Interviewer: The target is a response regulator from Dyella: MKTVLLVDDNRDVLEVTAFMLEDAGYEVVAAHSSEQALQVASVRPDIGVVVTDLNLKQGMSGIEMGKAMHDEGLKCPMIVMSGDCEPPWEELQSWMRYLPKPFDRKTLLAAITEHA

The starting nanobody is: DVQLVESGGGLVQPGGSLRLSCAASGFTFSDYEMGWFRQAPGKEREFIGAITPVTGSTYYAVSEKGRFTISRDNSKNTLYLQMNSLRPEDTAVYYCAASELLGVGRNFESVVDYWGQGTLVTVSS

Structure prediction before any mutation:
């Protein structure tokens, strides 16, 4: 069973999404900041996919965070979630997939299964 | 200095009820996921359940569903475990646990930051 590192600074959404993924059979570690997520990534080689919001209020964006994780050795797929009107195509890396908000449970789970 | 101090353990008859408390200090209680574990003599530590910090959502090990209820009072920095319909096999040391990361289900143990010292519950006729 793969571990998902879920990152979203909205604490309510973080809890709801974590339960959704756990109900689907994933092991979930959820972080509410880029700083917390980077700390987890540095000590958890079992993380098989990162699911992050693009806009994290403090620190790095989700894309910047994902690049930092990759540079430090976490070479797993990443899903970047955003409600922004225009996707940041130029910033996305080859291991990152964009998931526009709003999305339902089925769409999120399909993205994880397809990309991971 | 972080402390988790369980209390409320003791001797109780089968079919009885007991409420355990865990008083927390040294961290911002309302930011932490809190949970309960137990360890019977000669067995591995067993997850009971947990309660999330923001929505207060609870989840339980399948075997404990319906008999145990987890709650928290953020104004008192206290976590609770209400145990009903107690059985001899519930005899164990019960531990409070806290994590700043949110780890749902089986993953909660892997993210625990702090453990309490434990309180003994003995269920015997």
């Amino acid at each position: 069973m793969k571990t998902v590192l879920l990152v979203d600074d909205n604490r309510d959404v973080l809890e709801v999404t974590a339960f959704m993924l756990e109900d689907a059979g994933y092991e979930v570690v959820a972080a509410h900041s880029s700083e917390q997520a980077l700390q987890v990534a540095s000590v958890r080689p079992d993380i098989g996919v990162v699911v992050t919001d693009l806009n994290l209020k403090q620190g790095m964006s989700g894309i910047e965070m994902g690049k930092a994780m990759h540079d430090e050795g976490l070479k797993c797929p990443m899903i970047v979630m955003s409600g922004d009107c225009e996707p940041p195509w130029e910033e996305l890396q080859s291991w990152m997939r964009y998931l526009p908000k709003p999305f339902d449970r089925k769409t999120l789970l399909a993205a994880i299964t397809e990309h991971a | 200095d972080v402390q988790l101090v369980e209390s409320g353990g003791g001797l109780v008859q089968p079919g009885g009820s007991l409420r355990l408390s865990c008083a927390a200090s040294g961290f911002t209680f309302s930011d932490y996921e809190m949970g309960w574990f137990r360890q019977a003599p000669g067995k591995e530590r067993e997850f009971i359940g947990a309660i999330t910090p923001v929505t207060g959502s609870t989840y339980y090990a399948v075997s404990e569903k319906g008999r145990f209820t987890i709650s928290r009072d953020n104004s008192k920095n206290t976590l609770y475990l209400q145990m009903n319909s107690l059985r001899p096999e519930d005899t164990a040391v019960y531990y409070c646990a806290a994590s700043e990361l949110l780890g749902v289900g089986r993953n909660f143990e892997s993210v625990v930051d702090y453990w309490g010292q434990g309180t003994l519950v003995t269920v015997s006729s």

Designer: All structures and binding changes here are computed predictions, not observations.

Interviewer: Numbering each chain sequentially, binder N107 touches target E27 and V29 and hydrogen-bonds to E27 and V28. Is the binder improved by N107L?

Designer: It appears not; predicted binding worsens. No reliable pose emerges, so losing the amide's hydrogen bonding is only a possible cause.

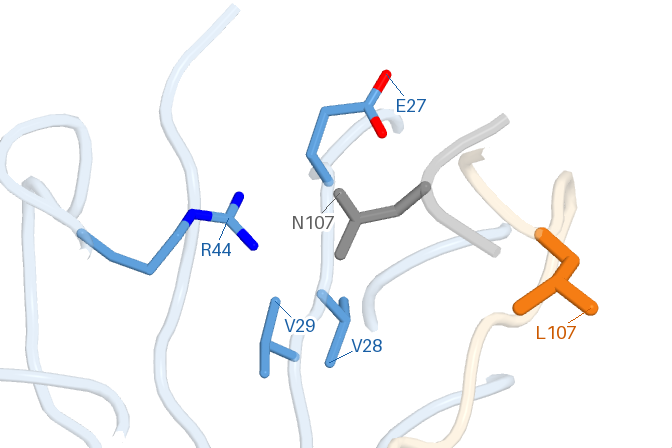
N107L is overlaid on the parent's pose, with the old side chain gray, the new one orange and target E27, V28, V29 and R44 blue. The close-ups each come from a single predicted structure, whose polar contacts are dashed; the text follows the consensus of the predictions, so the two can differ.

Interviewer: Binder L102 rests against target E15 and A30, pairing backbones with A30. L102F would impair recognition: true?

Designer: True, predicted recognition suffers badly. The pose is uncertain, but the ring may be too bulky here.

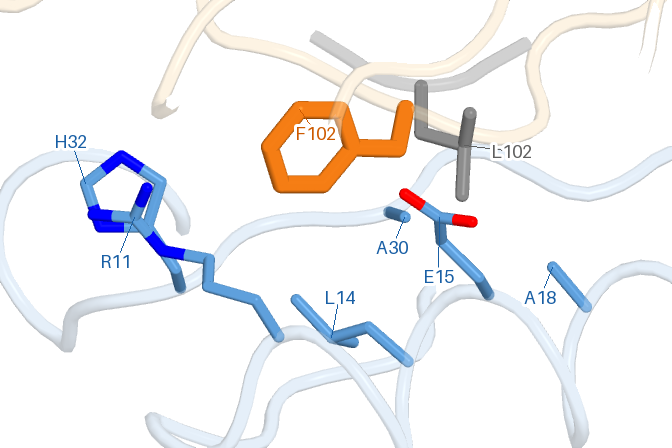
L102F is shown with target L14, E15, A18 and A30.

Interviewer: Binder V104 touches target A18, F19 and E22. Is V104M expected to enhance or reduce affinity?

Designer: Expected to do neither, so the parent stays. Methionine also reaches target V28, but binder N107 and V111 lose some packing, perhaps cancelling the gain.

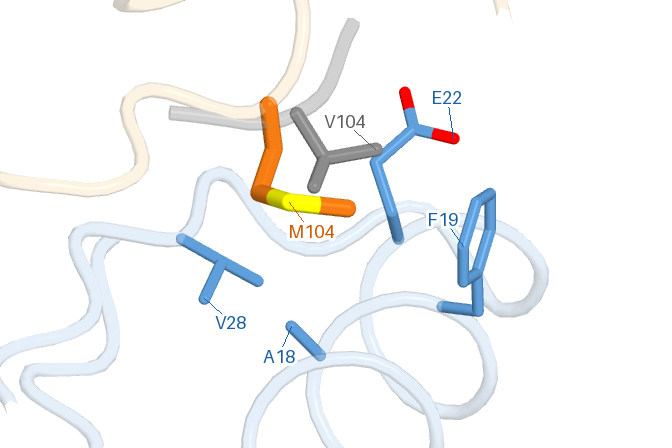
V104M is shown with target A18, F19, E22 and V28.

Interviewer: Binder S57 touches target F19, and binder L101 meets target A31, Q36 and V40. Can I order S57L+L101I without losing binding?

Designer: Yes, predicted binding improves, and this becomes the parent. In CDR2, L57 covers target V16 and F19, while I101 in CDR3 keeps target Q36 and V40. Burying more hydrophobic helix surface may help, though neither replacement is isolated.

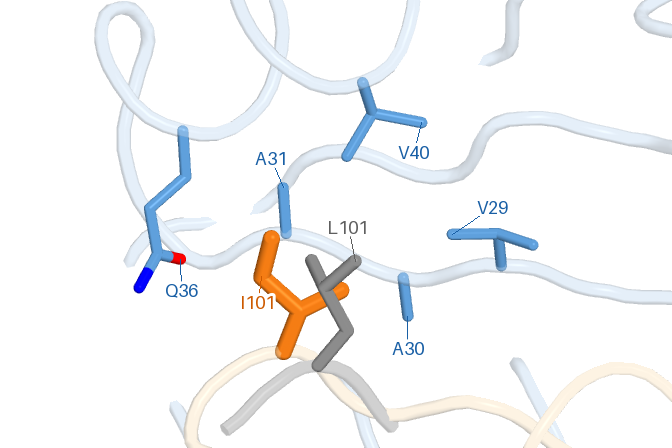
L101I is shown with target A31, Q36 and V40.

Interviewer: Binder L102 lies against target E15 and A30, and binder G103 grazes target V28. Does L102Y+G103D improve things?

Designer: It appears not; predicted binding falls sharply. Tyrosine keeps the backbone pairing. Aspartate forms a salt bridge with target R44 but sits near negative E27. Repulsion, ring bulk or lost glycine flexibility could be responsible.

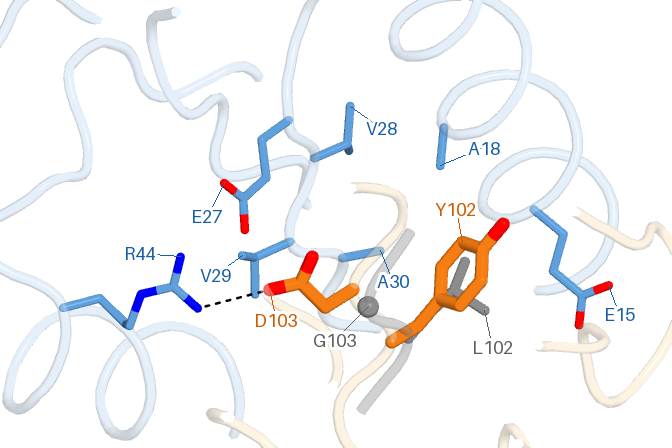
L102Y+G103D is shown with target E15, E27, A30 and R44.

Interviewer: Binder N107 now touches target V29 and hydrogen-bonds to R44. N107Y would impair recognition: true?

Designer: True, predicted recognition weakens. Tyrosine hydrogen-bonds to target T3 and D46 and lies against T3, E27, V29 and R44, so the contacts don't explain the loss.

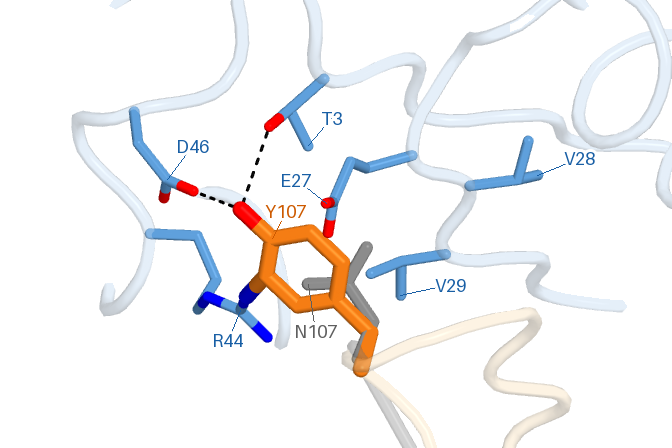
N107Y is shown with target T3, E27, V29, R44 and D46.

Interviewer: In this parent, V104 touches target A18 and E22 and pairs backbones with V28. Should V104M raise or lower affinity here?

Designer: It is expected to raise it, and is carried forward. Methionine spans target A18, F19 and E22, while binder E100 gains hydrogen bonds to target H32 and Q36. Since it was neutral earlier, its value seems to depend on the surrounding residues.

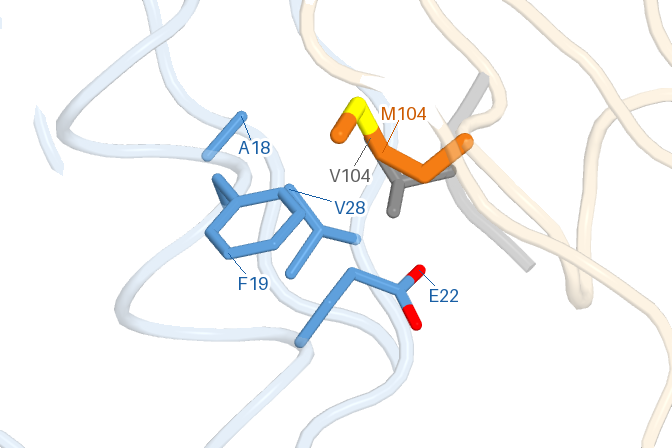
V104M is shown beside target A18, F19, E22 and V28.

Interviewer: Binder P53 touches target E15, binder I101 meets target Q36 and V40, and binder N107 contacts target V29 and R44. Can I safely order P53L+I101F+N107G?

Designer: No, predicted binding drops steeply, and no dependable pose remains. Removing proline and adding glycine might loosen the loops, or phenylalanine might crowd its site.

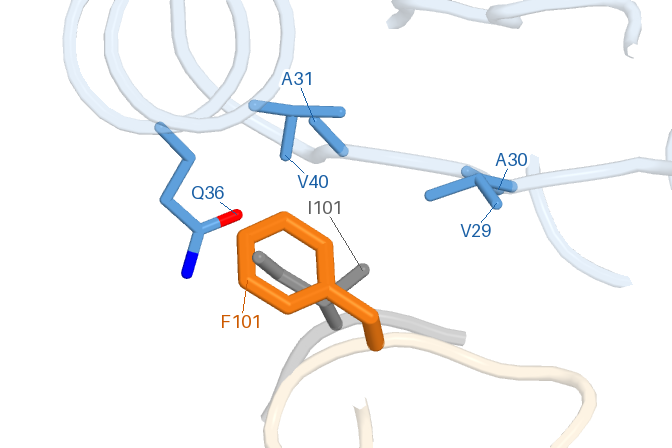
I101F is overlaid on the parent's pose near target A31, Q36 and V40.

Interviewer: Binder T55 touches target D12 and hydrogen-bonds to E15. Binder Y59 skims target E22, and binder S110 hydrogen-bonds to target R44. Is T55L+Y59V+S110T an improvement?

Designer: It appears so; predicted binding strengthens, making this the parent. Leucine lies against target D12 and E15, valine meets F19 and E22, and threonine keeps the bond to R44. A closer fit along the helix is plausible, but the credit belongs to the set.

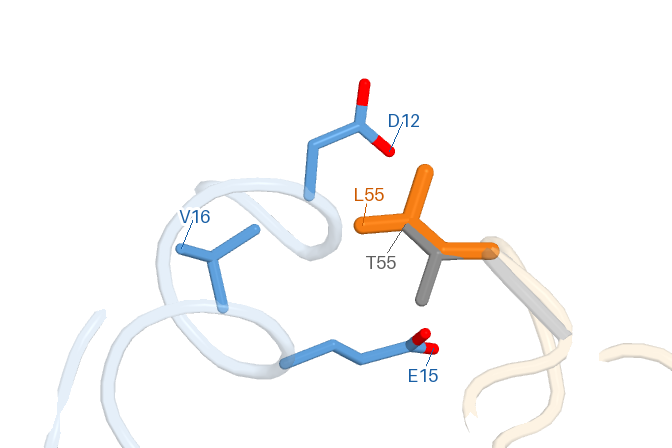
T55L is shown with target D12, E15 and V16.

Interviewer: Binder L55 touches target D12 and E15, its backbone bonding to E15. Reverting it with L55T would impair recognition: true?

Designer: Not true; predicted recognition stays steady, and the parent keeps leucine. Threonine touches the same residues and restores a side-chain hydrogen bond to target E15. That suggests the preceding gain owes more to Y59V, S110T or both.

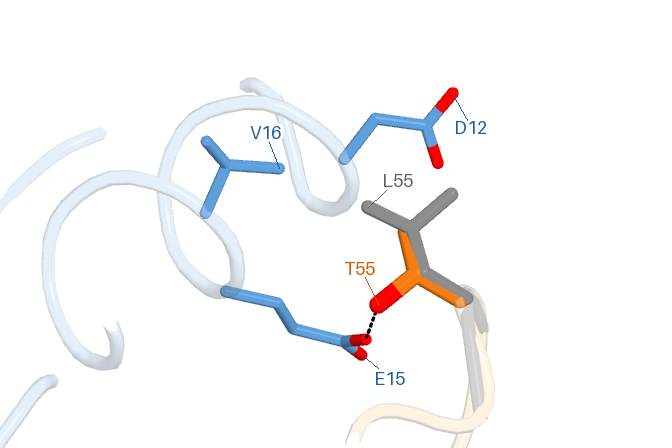
L55T is shown with target D12, E15 and V16.

Interviewer: Binder L57 leans on target E15 and F19. Is L57R expected to enhance or reduce affinity?

Designer: Expected to reduce it. Arginine keeps target F19 but forms no salt bridge, despite the nearby acids, and binder V59 loses its packing. This spot seems to prefer a nonpolar side chain.

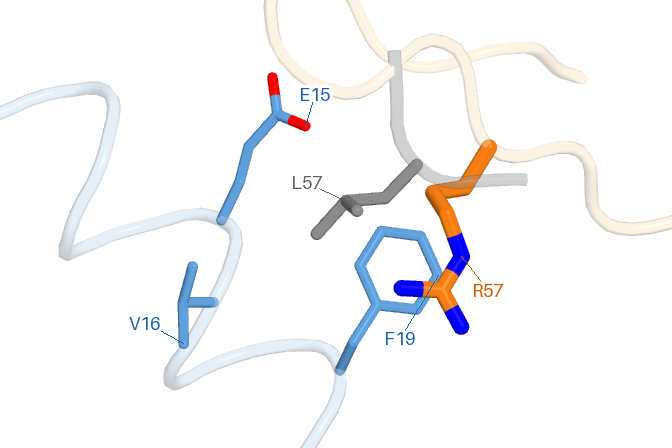
L57R is shown with target E15, V16 and F19.

Interviewer: Binder N107 now touches target V28 and V29 and hydrogen-bonds to R44. Can I order N107L on this parent without losing binding?

Designer: Yes, predicted binding improves, and this becomes the parent. Leucine lies along target E27, V28 and V29. The same replacement hurt the starting design, where asparagine hydrogen-bonded to target E27 and V28. With those bonds already gone, exchanging polarity for packing may cost less.

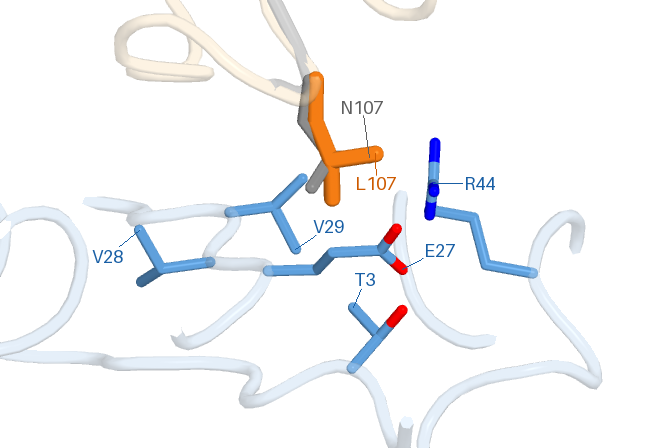
N107L is shown with target E27, V28, V29 and R44.

Interviewer: Binder L55 touches target D12 and E15; binder M104 covers target A18, F19, E22 and V28; binder L107 follows target E27 to V29. Does L55S+M104R+L107D improve the binder?

Designer: It appears not; predicted binding is far worse, with no trustworthy pose. Making three nonpolar contact residues polar or charged probably removes too much packing.

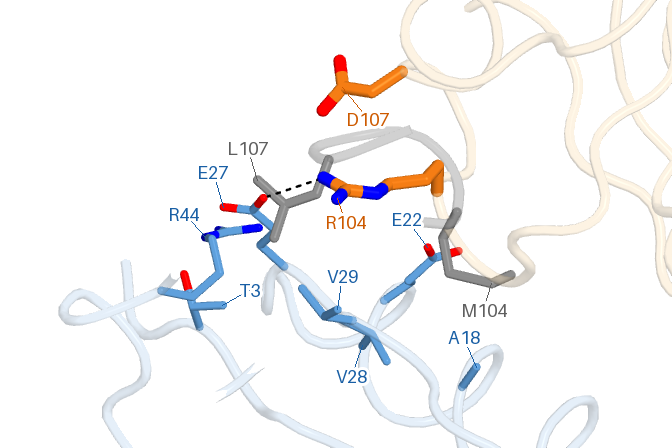
M104R+L107D is shown with target A18, E22, E27, V28 and V29.

Interviewer: Binder L57 touches target E15 and F19, binder G103 brushes target E22 and V28, and binder L107 covers target E27 to V29. L57I+G103A+L107Y would impair recognition: true?

Designer: True, and the predicted loss is large. Isoleucine adds target V16 and alanine makes only glancing contact, while tyrosine keeps just target E27. Leaving the two valines may be costly, though the replacements can't be separated.

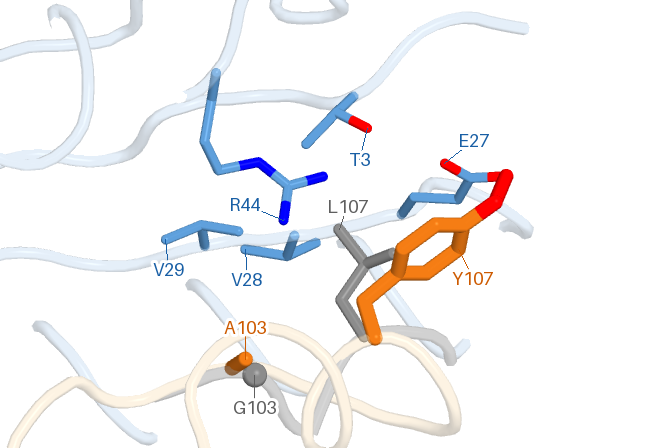
L107Y+G103A is shown with target E27, V28 and V29.

Interviewer: Binder L55 sits against target D12 and E15. Should L55S alone raise or lower affinity?

Designer: It is expected to lower it. Serine keeps its contact and backbone bond with target E15 but no longer reaches D12. Leucine and threonine both reach it, so serine may simply be too small.

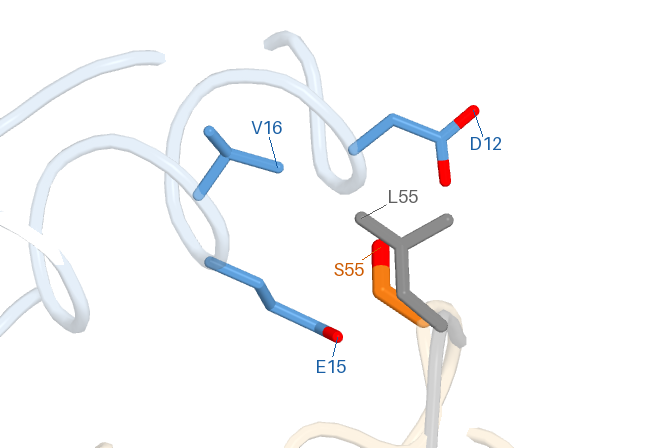
L55S is shown with target D12, E15 and V16.

Interviewer: Binder P53 and L55 touch target E15, the leucine also meeting D12, and binder E100 now only grazes target H32 and Q36. Can I safely order P53H+L55K+E100Y?

Designer: No, predicted binding drops heavily. Histidine and tyrosine hydrogen-bond to target R11, and lysine forms a salt bridge with D12. However, binder I101 loses target A31 and V40, and binder L102 loses target L14. The new polar bonds may not repay that lost packing.

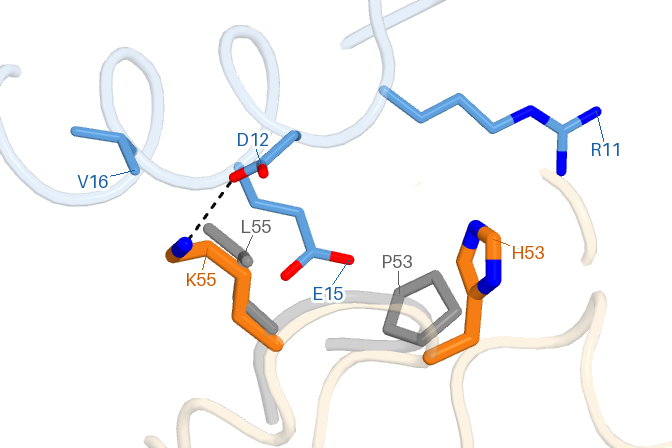
L55K+P53H is shown with target R11, D12, E15 and V16.

Interviewer: Binder L102 touches target L14, E15 and A30, the backbone of binder G105 bonds to target E22, and binder L107 covers target E27 to V29. Is L102I+G105K+L107R an improvement?

Designer: It appears not; predicted binding worsens greatly. Isoleucine loses target L14, and lysine finds no steady partner. Arginine forms salt bridges with target E27 and D46 but approaches positive R44. Lost packing, the missing backbone bond and repulsion could all contribute.

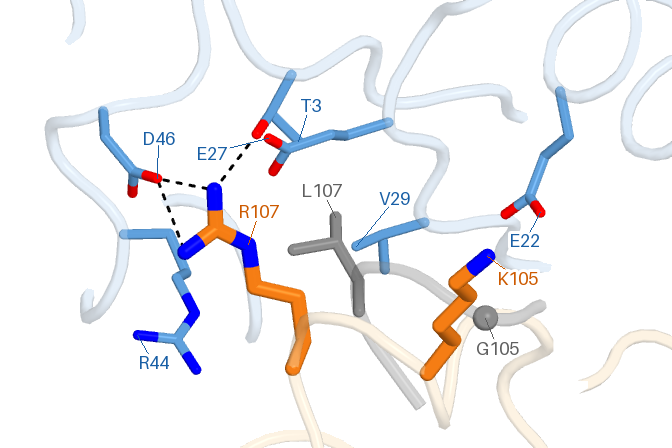
L107R+G105K is shown with target E22, E27, R44 and D46, with the parent overlaid on the new pose.

Interviewer: Which design is best overall?

Designer: The one carrying T55L+S57L+Y59V+L101I+V104M+N107L+S110T. It is predicted to bind far better than the start, with a confidently modelled interface.

Its sequence is: DVQLVESGGGLVQPGGSLRLSCAASGFTFSDYEMGWFRQAPGKEREFIGAITPVLGLTVYAVSEKGRFTISRDNSKNTLYLQMNSLRPEDTAVYYCAASEILGMGRLFETVVDYWGQGTLVTVSS

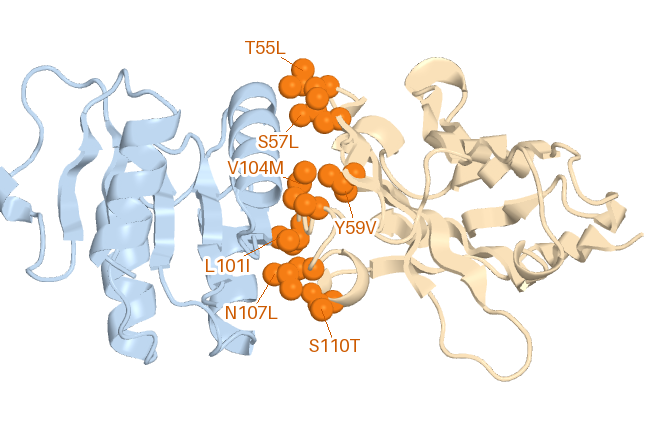
The whole final complex shows the target in pale blue, the binder in pale orange and side chains that differ from the start as orange spheres.

Interviewer: What does this target want from a binder?

Designer: The predictions favor moderately sized nonpolar side chains, supported by hydrogen bonds. CDR2 follows the target helix from D12 to F19, where binder position 55 accepts leucine or threonine and 57 does better with leucine than arginine. Valine at 59 comes as part of a favorable set.

In CDR3, the favored design puts I101 against target V29, A31, Q36 and V40, and binder L102 against target L14 and E15, pairing backbones with A30. Binder M104 covers target A18 and F19, and binder L107 follows target E27 to V29, though both help only after other replacements. It also keeps polar links from binder D31, T52, R106 and T110 to target R11, E15, E22 and R44, respectively.

The predictions argue against aromatic rings at binder positions 102 and 107, serine at 55, and trading packing for charge. Every design that adds a charged residue fares worse, even with new salt bridges, although most carry other replacements too.